User: The target is a nucleotidyltransferase domain-containing protein from Thermoprotei.

Target sequence: MPLEIEIRERFRFYQLSWDEKDIVINRLGVELSRRNEILLAVIYGSFLREYPFRDIDVAVYIRGGIDPLDYKFDLDEALTDKLGYKVDTRILNYAPPWYIEKVLSEGRVILERIPLLLEKLLLKSIDEDRFLSPSTQYNLD

Starting minibinder: MTPLEQVIFWRDVLAERKQYKRIILAKLRAQGSGSKDRERTARIARLLTGRVAMYARKFAAAQRGYAASQ

Backbone model:
């Protein structure tokens, strides 16, 4: 495959109305909801802006005991195939605290199976970013 | 869950959420107006405040469902 073709496919930009974006968000939510291991999903990045986007950035928090690298690549492929847009997922379970805080505070929640999970992750990420915080007050389990 | 169980569930969720609100507001007060972290903490407080409204709506919906089941 020529390099220029591969580059063009990787840097393709899309322009959607907010109504069209809502349809994509609803479809993404349905596809993610079929995966019981996904406990929280947050869409973020350029897709939520009024300018063109290249891919759909999605952060997920998954049930423990799953290899995050293999899971990410399998999930990216499955969602891209279903949606027709490139989906770039991030597994929040092992992301650095500053990244978790940014994504959860700036993104739009599209799936939440466990009430208060977002709040617990946010508060935990703030404490980990601010070293030596007493963890017992939050029960950082 | 039964309608009553849903009321109890969302009541307890809302109560725990209010505790998280108190925690973040205490952080904001401790930072004062001169802290470089204040804007970040205020953004988080706004997010969590909006989510209190969401959980309050869930609780209110559960209460209506229970009333309808009587």
């Amino acid at each position: 495959m020529p390099l220029e073709i591969e580059i063009r496919e990787r840097f393709r930009f899309y322009q959607l109305s907010w109504d069209e974006k809502d349809i994509v968000i609803n479809r993404l939510g349905v596809e993610l909801s079929r995966r019981n291991e996904i406990l929280l999903a947050v869409i973020y990045g350029s897709f939520l802006r009024e300018y063109p986007f290249r891919d759909i950035d999605v952060a997920v928090y998954i049930r423990g005991g799953i290899d995050p690298l293999d899971y990410k690549f399998d999930l990216d492929e499955a969602l891209t195939d279903k949606l027709g847009y490139k989906v770039d997922t991030r597994i929040l379970n092992y992301a650095p605290p500053w990244y978790i805080e940014k994504v959860l505070s700036e993104g739009r929640v599209i799936l939440e199976r466990i009430p208060l999970l977002l709040e617990k992750l946010l508060l935990k990420s703030i404490d980990e970013d601010r070293f030596l915080s007493p963890s017992t007050q939050y029960n950082l389990d | 869950m039964t309608p009553l169980e849903q009321v109890i569930f969302w009541r307890d969720v809302l109560a725990e959420r209010k505790q998280y609100k108190r925690i973040i507001l205490a952080k904001l007060r401790a930072q004062g107006s001169g802290s470089k972290d204040r804007e970040r903490t205020a953004r988080i407080a706004r997010l969590l405040t909006g989510r209190v409204a969401m959980y309050a709506r869930k609780f209110a919906a559960a209460q209506r469902g229970y009333a309808a089941s009587q």

All structures and outcomes here are computed predictions, with no experimental check.

The first candidate carries Q6R and Y20L. Binder Q6 has no steady contact, while Y20 rests against target L116, E119, K120 and L123. What is the expected outcome?

Reply: Predicted binding is much impaired relative to the starting design, and no reliable pose emerges. Leucine may cover too little of the tyrosine's broad patch, though this pair cannot separate the two mutations.

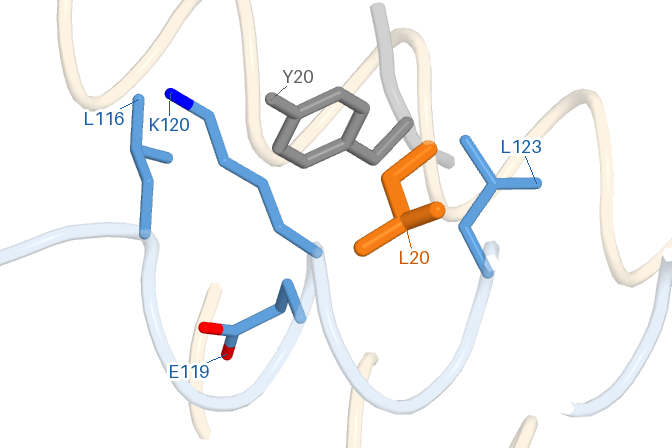
Y20L beside target L116, E119, K120 and L123, with the old side chain gray, the new one orange and target residues blue. Each close-up shows one of several predicted models, with close polar atoms joined by dashes; the text counts only contacts that most of the models share.

User: Binder D12 has no lasting contact with the target. Is the D12E version a better binder?

Reply: No, it is predicted to be poorer. E12 makes no steady contact either, and binder Y55 loses its packing against target P115. The contacts do not explain how a slightly longer acid causes this.

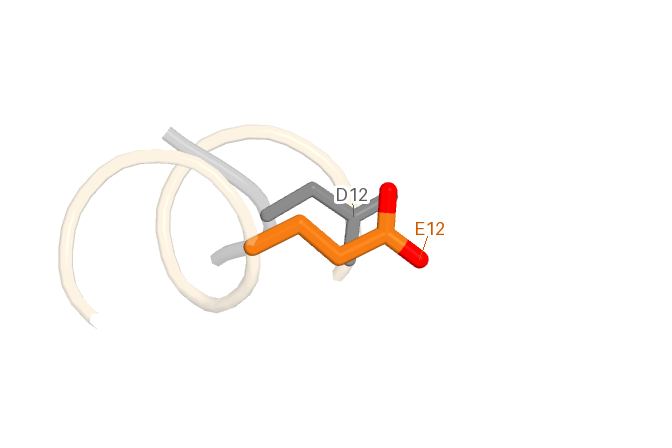
D12E, with no target residue near enough to draw.

User: Could Y20L alone, replacing the ring that lies on target L116, E119, K120 and L123, boost predicted binding?

Reply: No, it is predicted to reduce binding sharply, leaving no dependable pose. This mutation is enough to account for the first candidate's result. The starting design seems to rely on the tyrosine's wide surface.

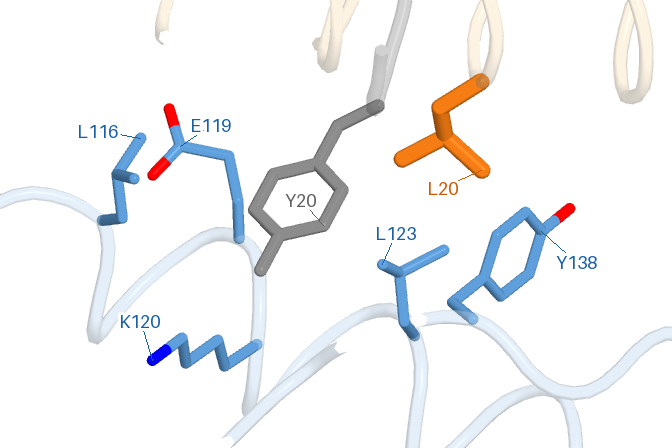
Y20L near target L116, E119, K120 and L123.

User: Could Y20L with I44M cost the binder some grip? Y20 covers that same patch, and I44, on the binder's second helix, touches target E101, L122 and I126.

Reply: Yes, the predicted grip loosens greatly, and the pose is uncertain. Methionine does not rescue Y20L, and its own effect cannot be read here.

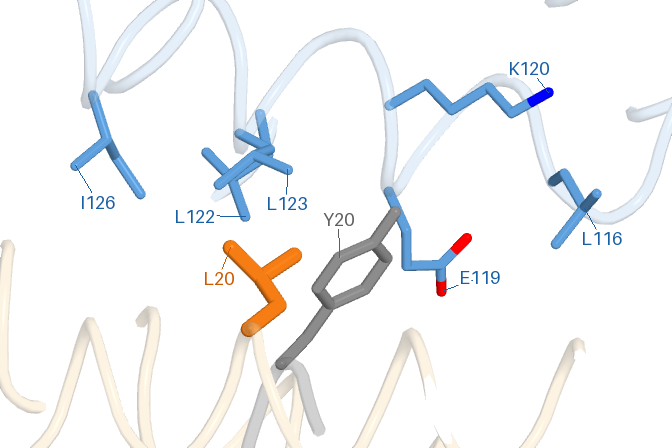
Y20L amid target L116, E119, K120, L122, L123 and I126.

User: Binder R43 only grazes target S105 and E106. Would R43Y be a gain or a loss?

Reply: A large predicted loss, with no trustworthy pose. Such light contacts hardly explain it, but a flexible, positive side chain may suit this polar, acidic edge better than a rigid ring.

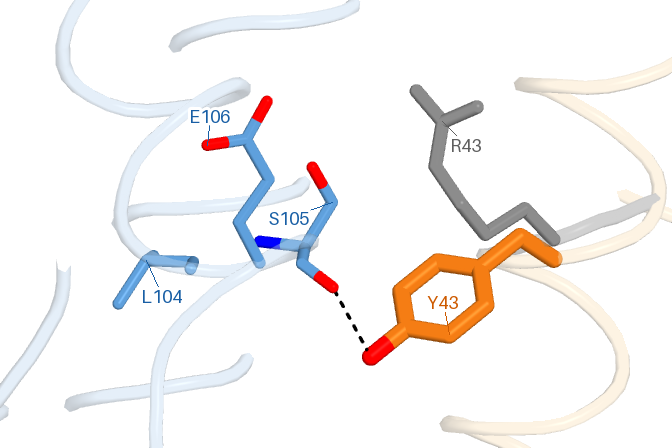
R43Y beside target L104, S105 and E106.

User: What is expected from K27N with I44K? Binder K27 lies against target I126 and forms a salt bridge with D127, while I44 meets E101, L122 and I126.

Reply: Binding is expected to be much impaired, and the binder finds no clear placement. Asparagine cannot keep the salt bridge, and lysine brings a charge toward two hydrophobic residues. Either could be responsible.

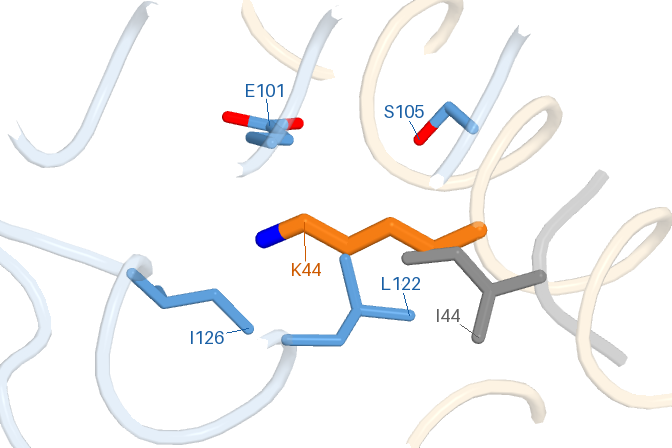
I44K near target E101, S105, L122 and I126.

User: Binder F9 sits against target P115. Does F9Y make a better binder?

Reply: No, a poorer one in the prediction. Y9 still sits against P115, so the contacts do not show why the added hydroxyl hurts.

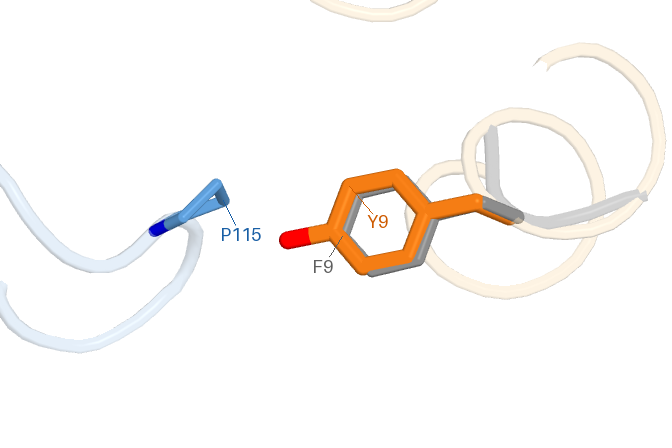
F9Y beside target P115, with the old binder laid onto the new pose.

User: Could F9L with Y20L boost predicted binding? These replace the binder's rings on target P115 and on the patch from L116 to L123.

Reply: No, computed binding drops steeply, with no reliable pose. Y20L already does that alone, so little can be learned about L9.

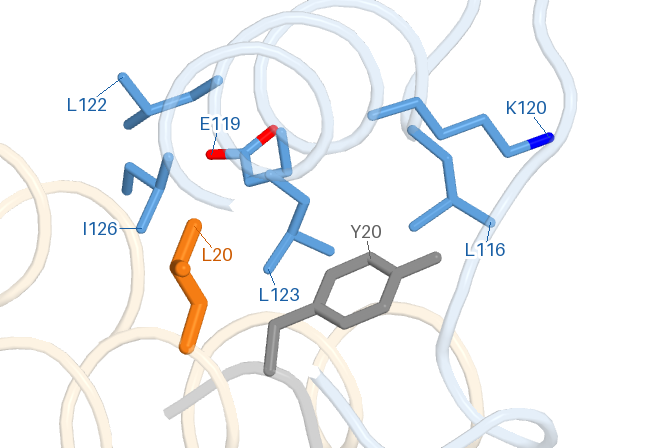
Y20L facing target L116, E119, K120, L122, L123 and I126.

User: Could E16W with Y55L cost some grip? Binder E16 touches target L116 and pairs with K120. Y55 contacts P115, L116 and E119 and hydrogen-bonds to the L116 backbone.

Reply: Yes, the modelled grip loosens severely, and the pose is unresolved. Tryptophan cannot form the salt bridge, and leucine has no hydroxyl for the hydrogen bond. Both are plausible causes.

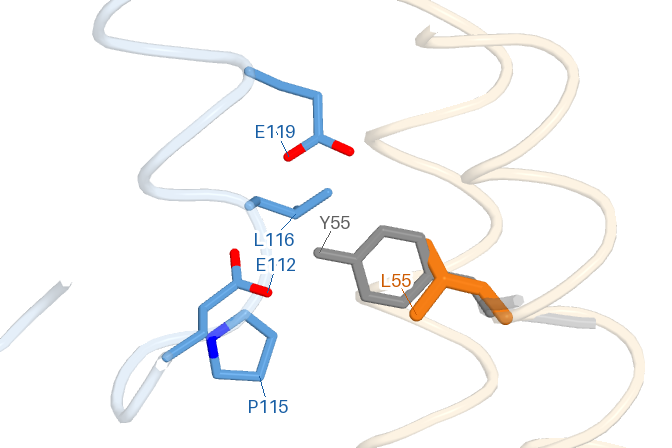
Y55L near target E112, P115, L116 and E119, with the variant laid onto the earlier design's pose.

User: Binder R51 forms salt bridges with target E112 and E119 and leans on L118 and E119. Is R51M a gain or a loss?

Reply: A large loss is predicted, without a dependable pose. Methionine can mimic arginine's hydrophobic stem but not its charged tip, which suggests that the two target glutamates want a positive partner.

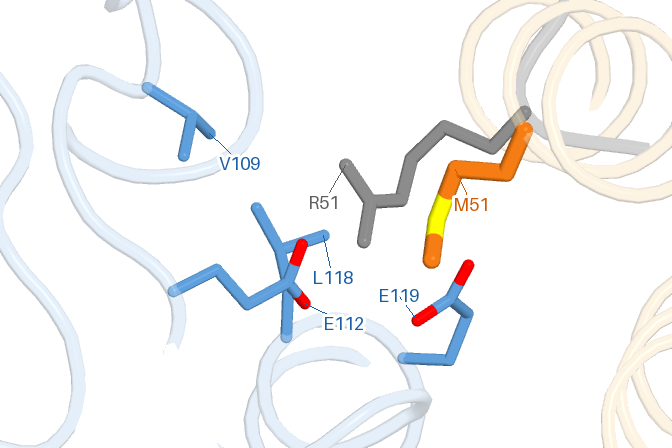
R51M near target V109, E112, L118 and E119, with the variant laid onto the earlier design's pose.

User: What is the expected outcome of F9Y with A45D? Binder F9 touches target P115, and A45 has no steady contact.

Reply: Binding is expected to improve, making this the best design so far, and both mutations carry forward. Y9 only brushes P115, and D45 has no steady contact. Along the binder's first helix, I24 gains packing with target E119 and K27 with L123 and D127, while W10 loses P115 and V13 loses P115 and L116. Since F9Y alone is unfavorable, A45D appears to make the difference, perhaps by shifting how the helices sit.

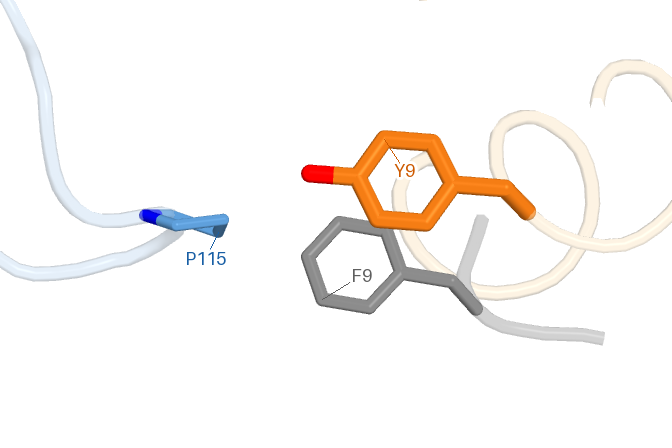
F9Y next to target P115.

User: On this new background, does Y20L with L28I give a better binder? Y20 still covers target L116, E119, K120 and L123, and binder L28 touches I126.

Reply: Yes, it is predicted to be better, and it becomes the best design so far. L20 contacts only E119, and I28 keeps I126. Binder W10 regains target P115, V13 regains L116 and E16 bridges to K120, while R40 and I44 lose packing with E101 and L122, respectively.

The need for Y20 evidently depends on context. L28I, the inherited mutations or both may let the helix settle around a smaller side chain.

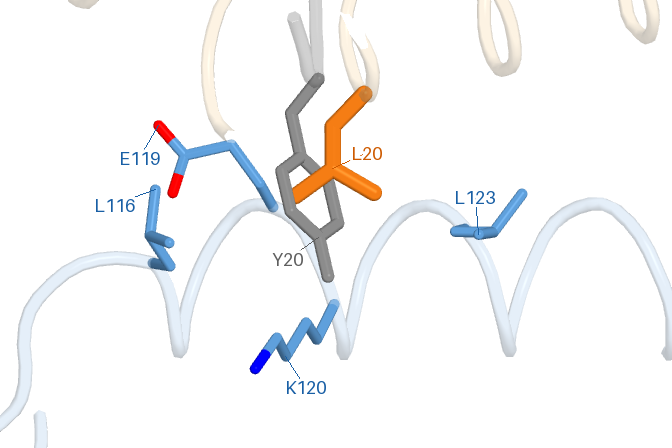
Y20L alongside target L116, E119, K120 and L123.

User: Could L20N with Y55R boost predicted binding? Binder L20 touches target E119, and Y55 rests on P115 and L116, hydrogen-bonding to the L116 backbone.

Reply: No, the pair is expected to reduce binding. N20 just grazes L116, and R55 just grazes E112. Binder R40 regains packing with target E101, but the W10, V13 and E16 contacts just recovered disappear. Polar replacements probably cover the surface around P115 and L116 poorly, though neither is tested alone.

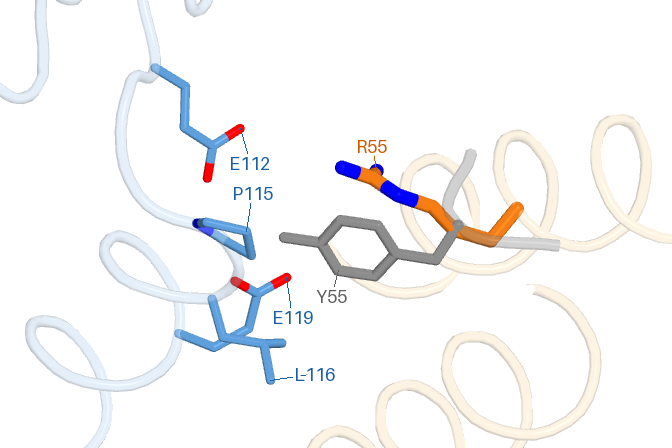
Y55R near target E112, P115, L116 and E119.

User: Could Q31W with R43Y cost some grip? Binder Q31 hydrogen-bonds to the backbone of target I126 and touches R130. R43 now lies against S105 and hydrogen-bonds to it.

Reply: Yes, the predicted grip is far looser. W31 lies against I126 and R130, Y43 scarcely reaches S105 and E106, and both hydrogen bonds are gone. R43Y is a likely contributor, given its effect alone on the starting design.

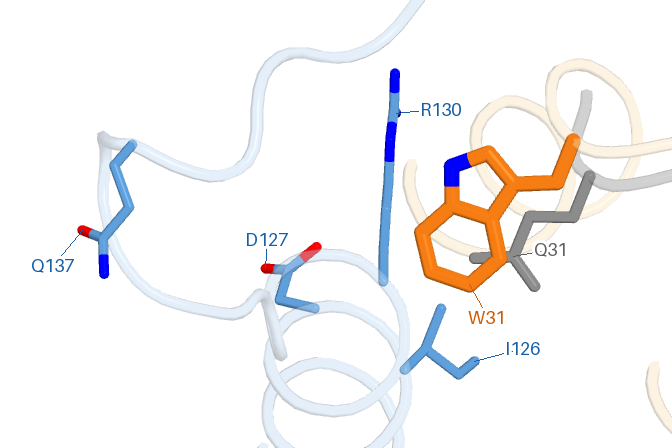
Q31W beside target I126, D127 and R130.

User: Would K27F with L47K be a gain or a loss? Binder K27 touches target L123 and D127, forming a salt bridge with the latter. L47 lightly contacts L104, S105, L118 and L122.

Reply: A large predicted loss. F27 keeps the packing but not the salt bridge, while K47 meets S105 and hydrogen-bonds to the G107 backbone. Other contacts appear, including a salt bridge from binder R43 to target E101. They may not repay leaving D127 without its partner or putting a charge beside the target's leucines.

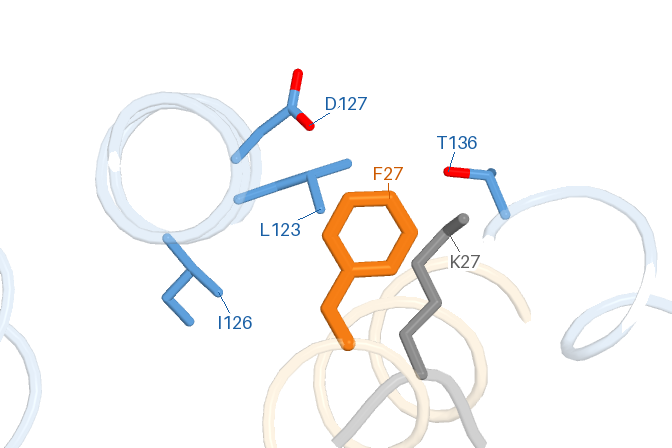
K27F near target L123, I126 and D127.

User: What is expected from I24L with R40E? Binder I24 nestles against target L122 and L123, and R40 forms a salt bridge with E101.

Reply: Modelled binding is much impaired. L24 keeps both leucine contacts and adds E119, but E40 puts a negative charge near E101, which binder I44 also stops touching. Repulsion is the likelier cause, although the mutations are not separated.

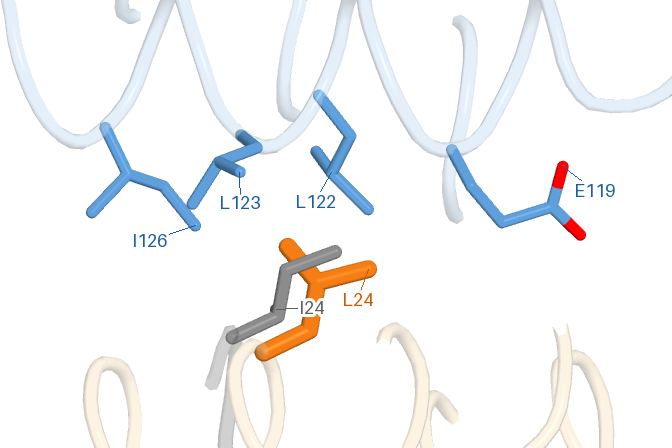
I24L beside target E119, L122, L123 and I126.

User: Is the version with Y9M and R51M a better binder? Y9 brushes target P115, while R51 bridges E112 and E119 and leans on L118 and E119.

Reply: No, it is predicted to be poorer. M9 has no steady contact, and M51 settles against V109 and L118 without either salt bridge. Binder R17 picks up target E112, but E16 loses its bridge to K120. The result fits the earlier sign that position 51 needs its charge, though Y9M may contribute.

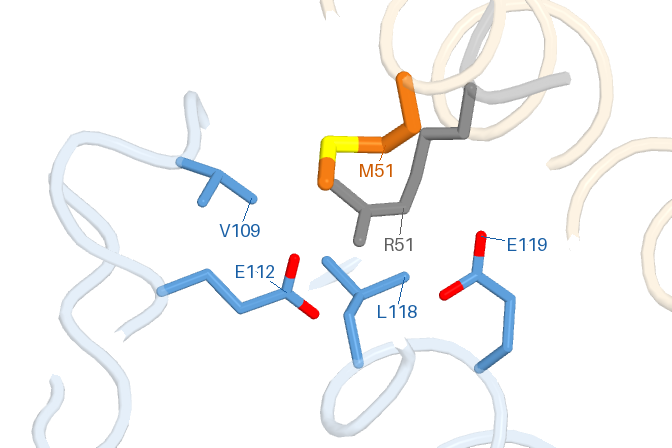
R51M among target V109, E112, L118 and E119.

User: Binder R17 lies against target L116 and E119 and forms a salt bridge with E119. Could R17G boost predicted binding?

Reply: Yes, it is predicted to do so, and this becomes the best design so far. G17 hardly touches L116, but binder V13 gains packing with target P115, L20 with L116 and Y55 with E119. Removing a long side chain may let its neighbors sit closer. That seems to outweigh both the lost salt bridge and glycine's usual cost to a helix.

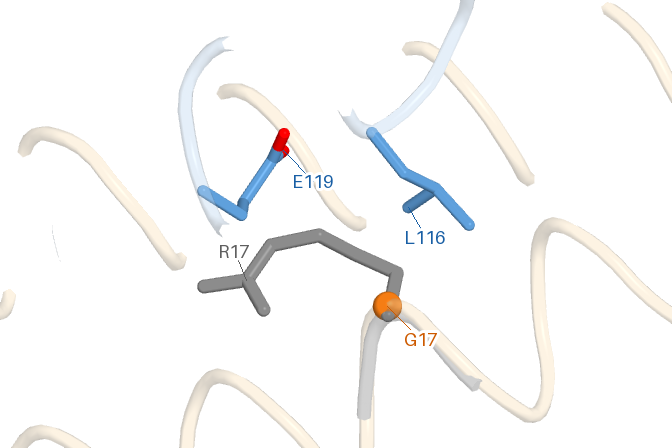
R17G near target L116 and E119.

User: Could Q31E with R40H cost some grip? Binder Q31 now only skims target I126 and R130, and R40 pairs with E101.

Reply: No, the predicted grip stays about as before, so neither mutation is kept. E31 forms a salt bridge with R130, while H40 touches E101 and hydrogen-bonds to it. Binder R43 loses its hydrogen bond to target S105, and I44 shifts from E101 to S105. The gains and losses may simply cancel.

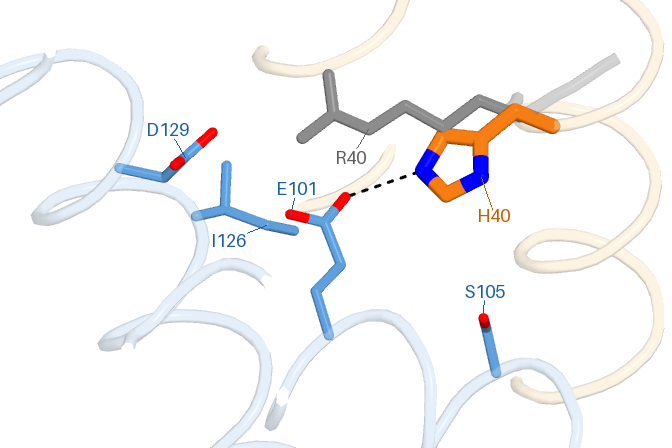
R40H near target E101, S105, I126 and D129.

User: Which design is best overall, and what does this target want?

Reply: The best carries F9Y, R17G, Y20L, L28I and A45D. It has a confidently modelled interface and is predicted to bind far better than the starting design.

Its sequence: MTPLEQVIYWRDVLAEGKQLKRIILAKIRAQGSGSKDRERTARIDRLLTGRVAMYARKFAAAQRGYAASQ

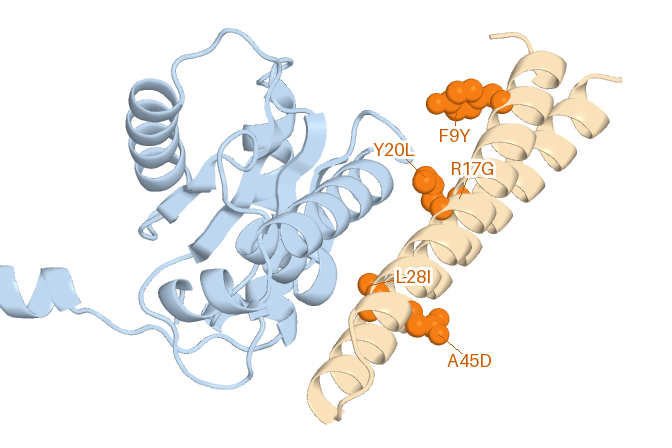
The whole final complex, with the target pale blue, the binder pale orange and side chains that differ from the start as orange spheres.

The predictions favor a hydrophobic strip along the binder's first helix. Y9, W10 and V13 cover target P115, V13 and L20 meet L116, and I23, I24 and I28 lie along L122, L123 and I126. From the second helix, Y55 supplies both a ring and a hydrogen bond at L116.

Around that strip, they favor complementary charges. The clearest case is binder R51 between target E112 and E119, supported by K27 at D127, E16 at K120 and R40 at E101. Arginine also suits position 43, beside target S105. Glycine is favored over arginine at binder position 17, and aspartate at 45 appears to help indirectly.

The predictions argue against methionine at binder position 51 and tyrosine at 43. On the weaker evidence of paired mutations, they also argue against an acid at 40, lysine at 44 or 47, and replacing K27 or Y55. Position 20 calls for care: leucine is strongly disfavored in the starting design and is favored only in the company of F9Y, A45D and L28I.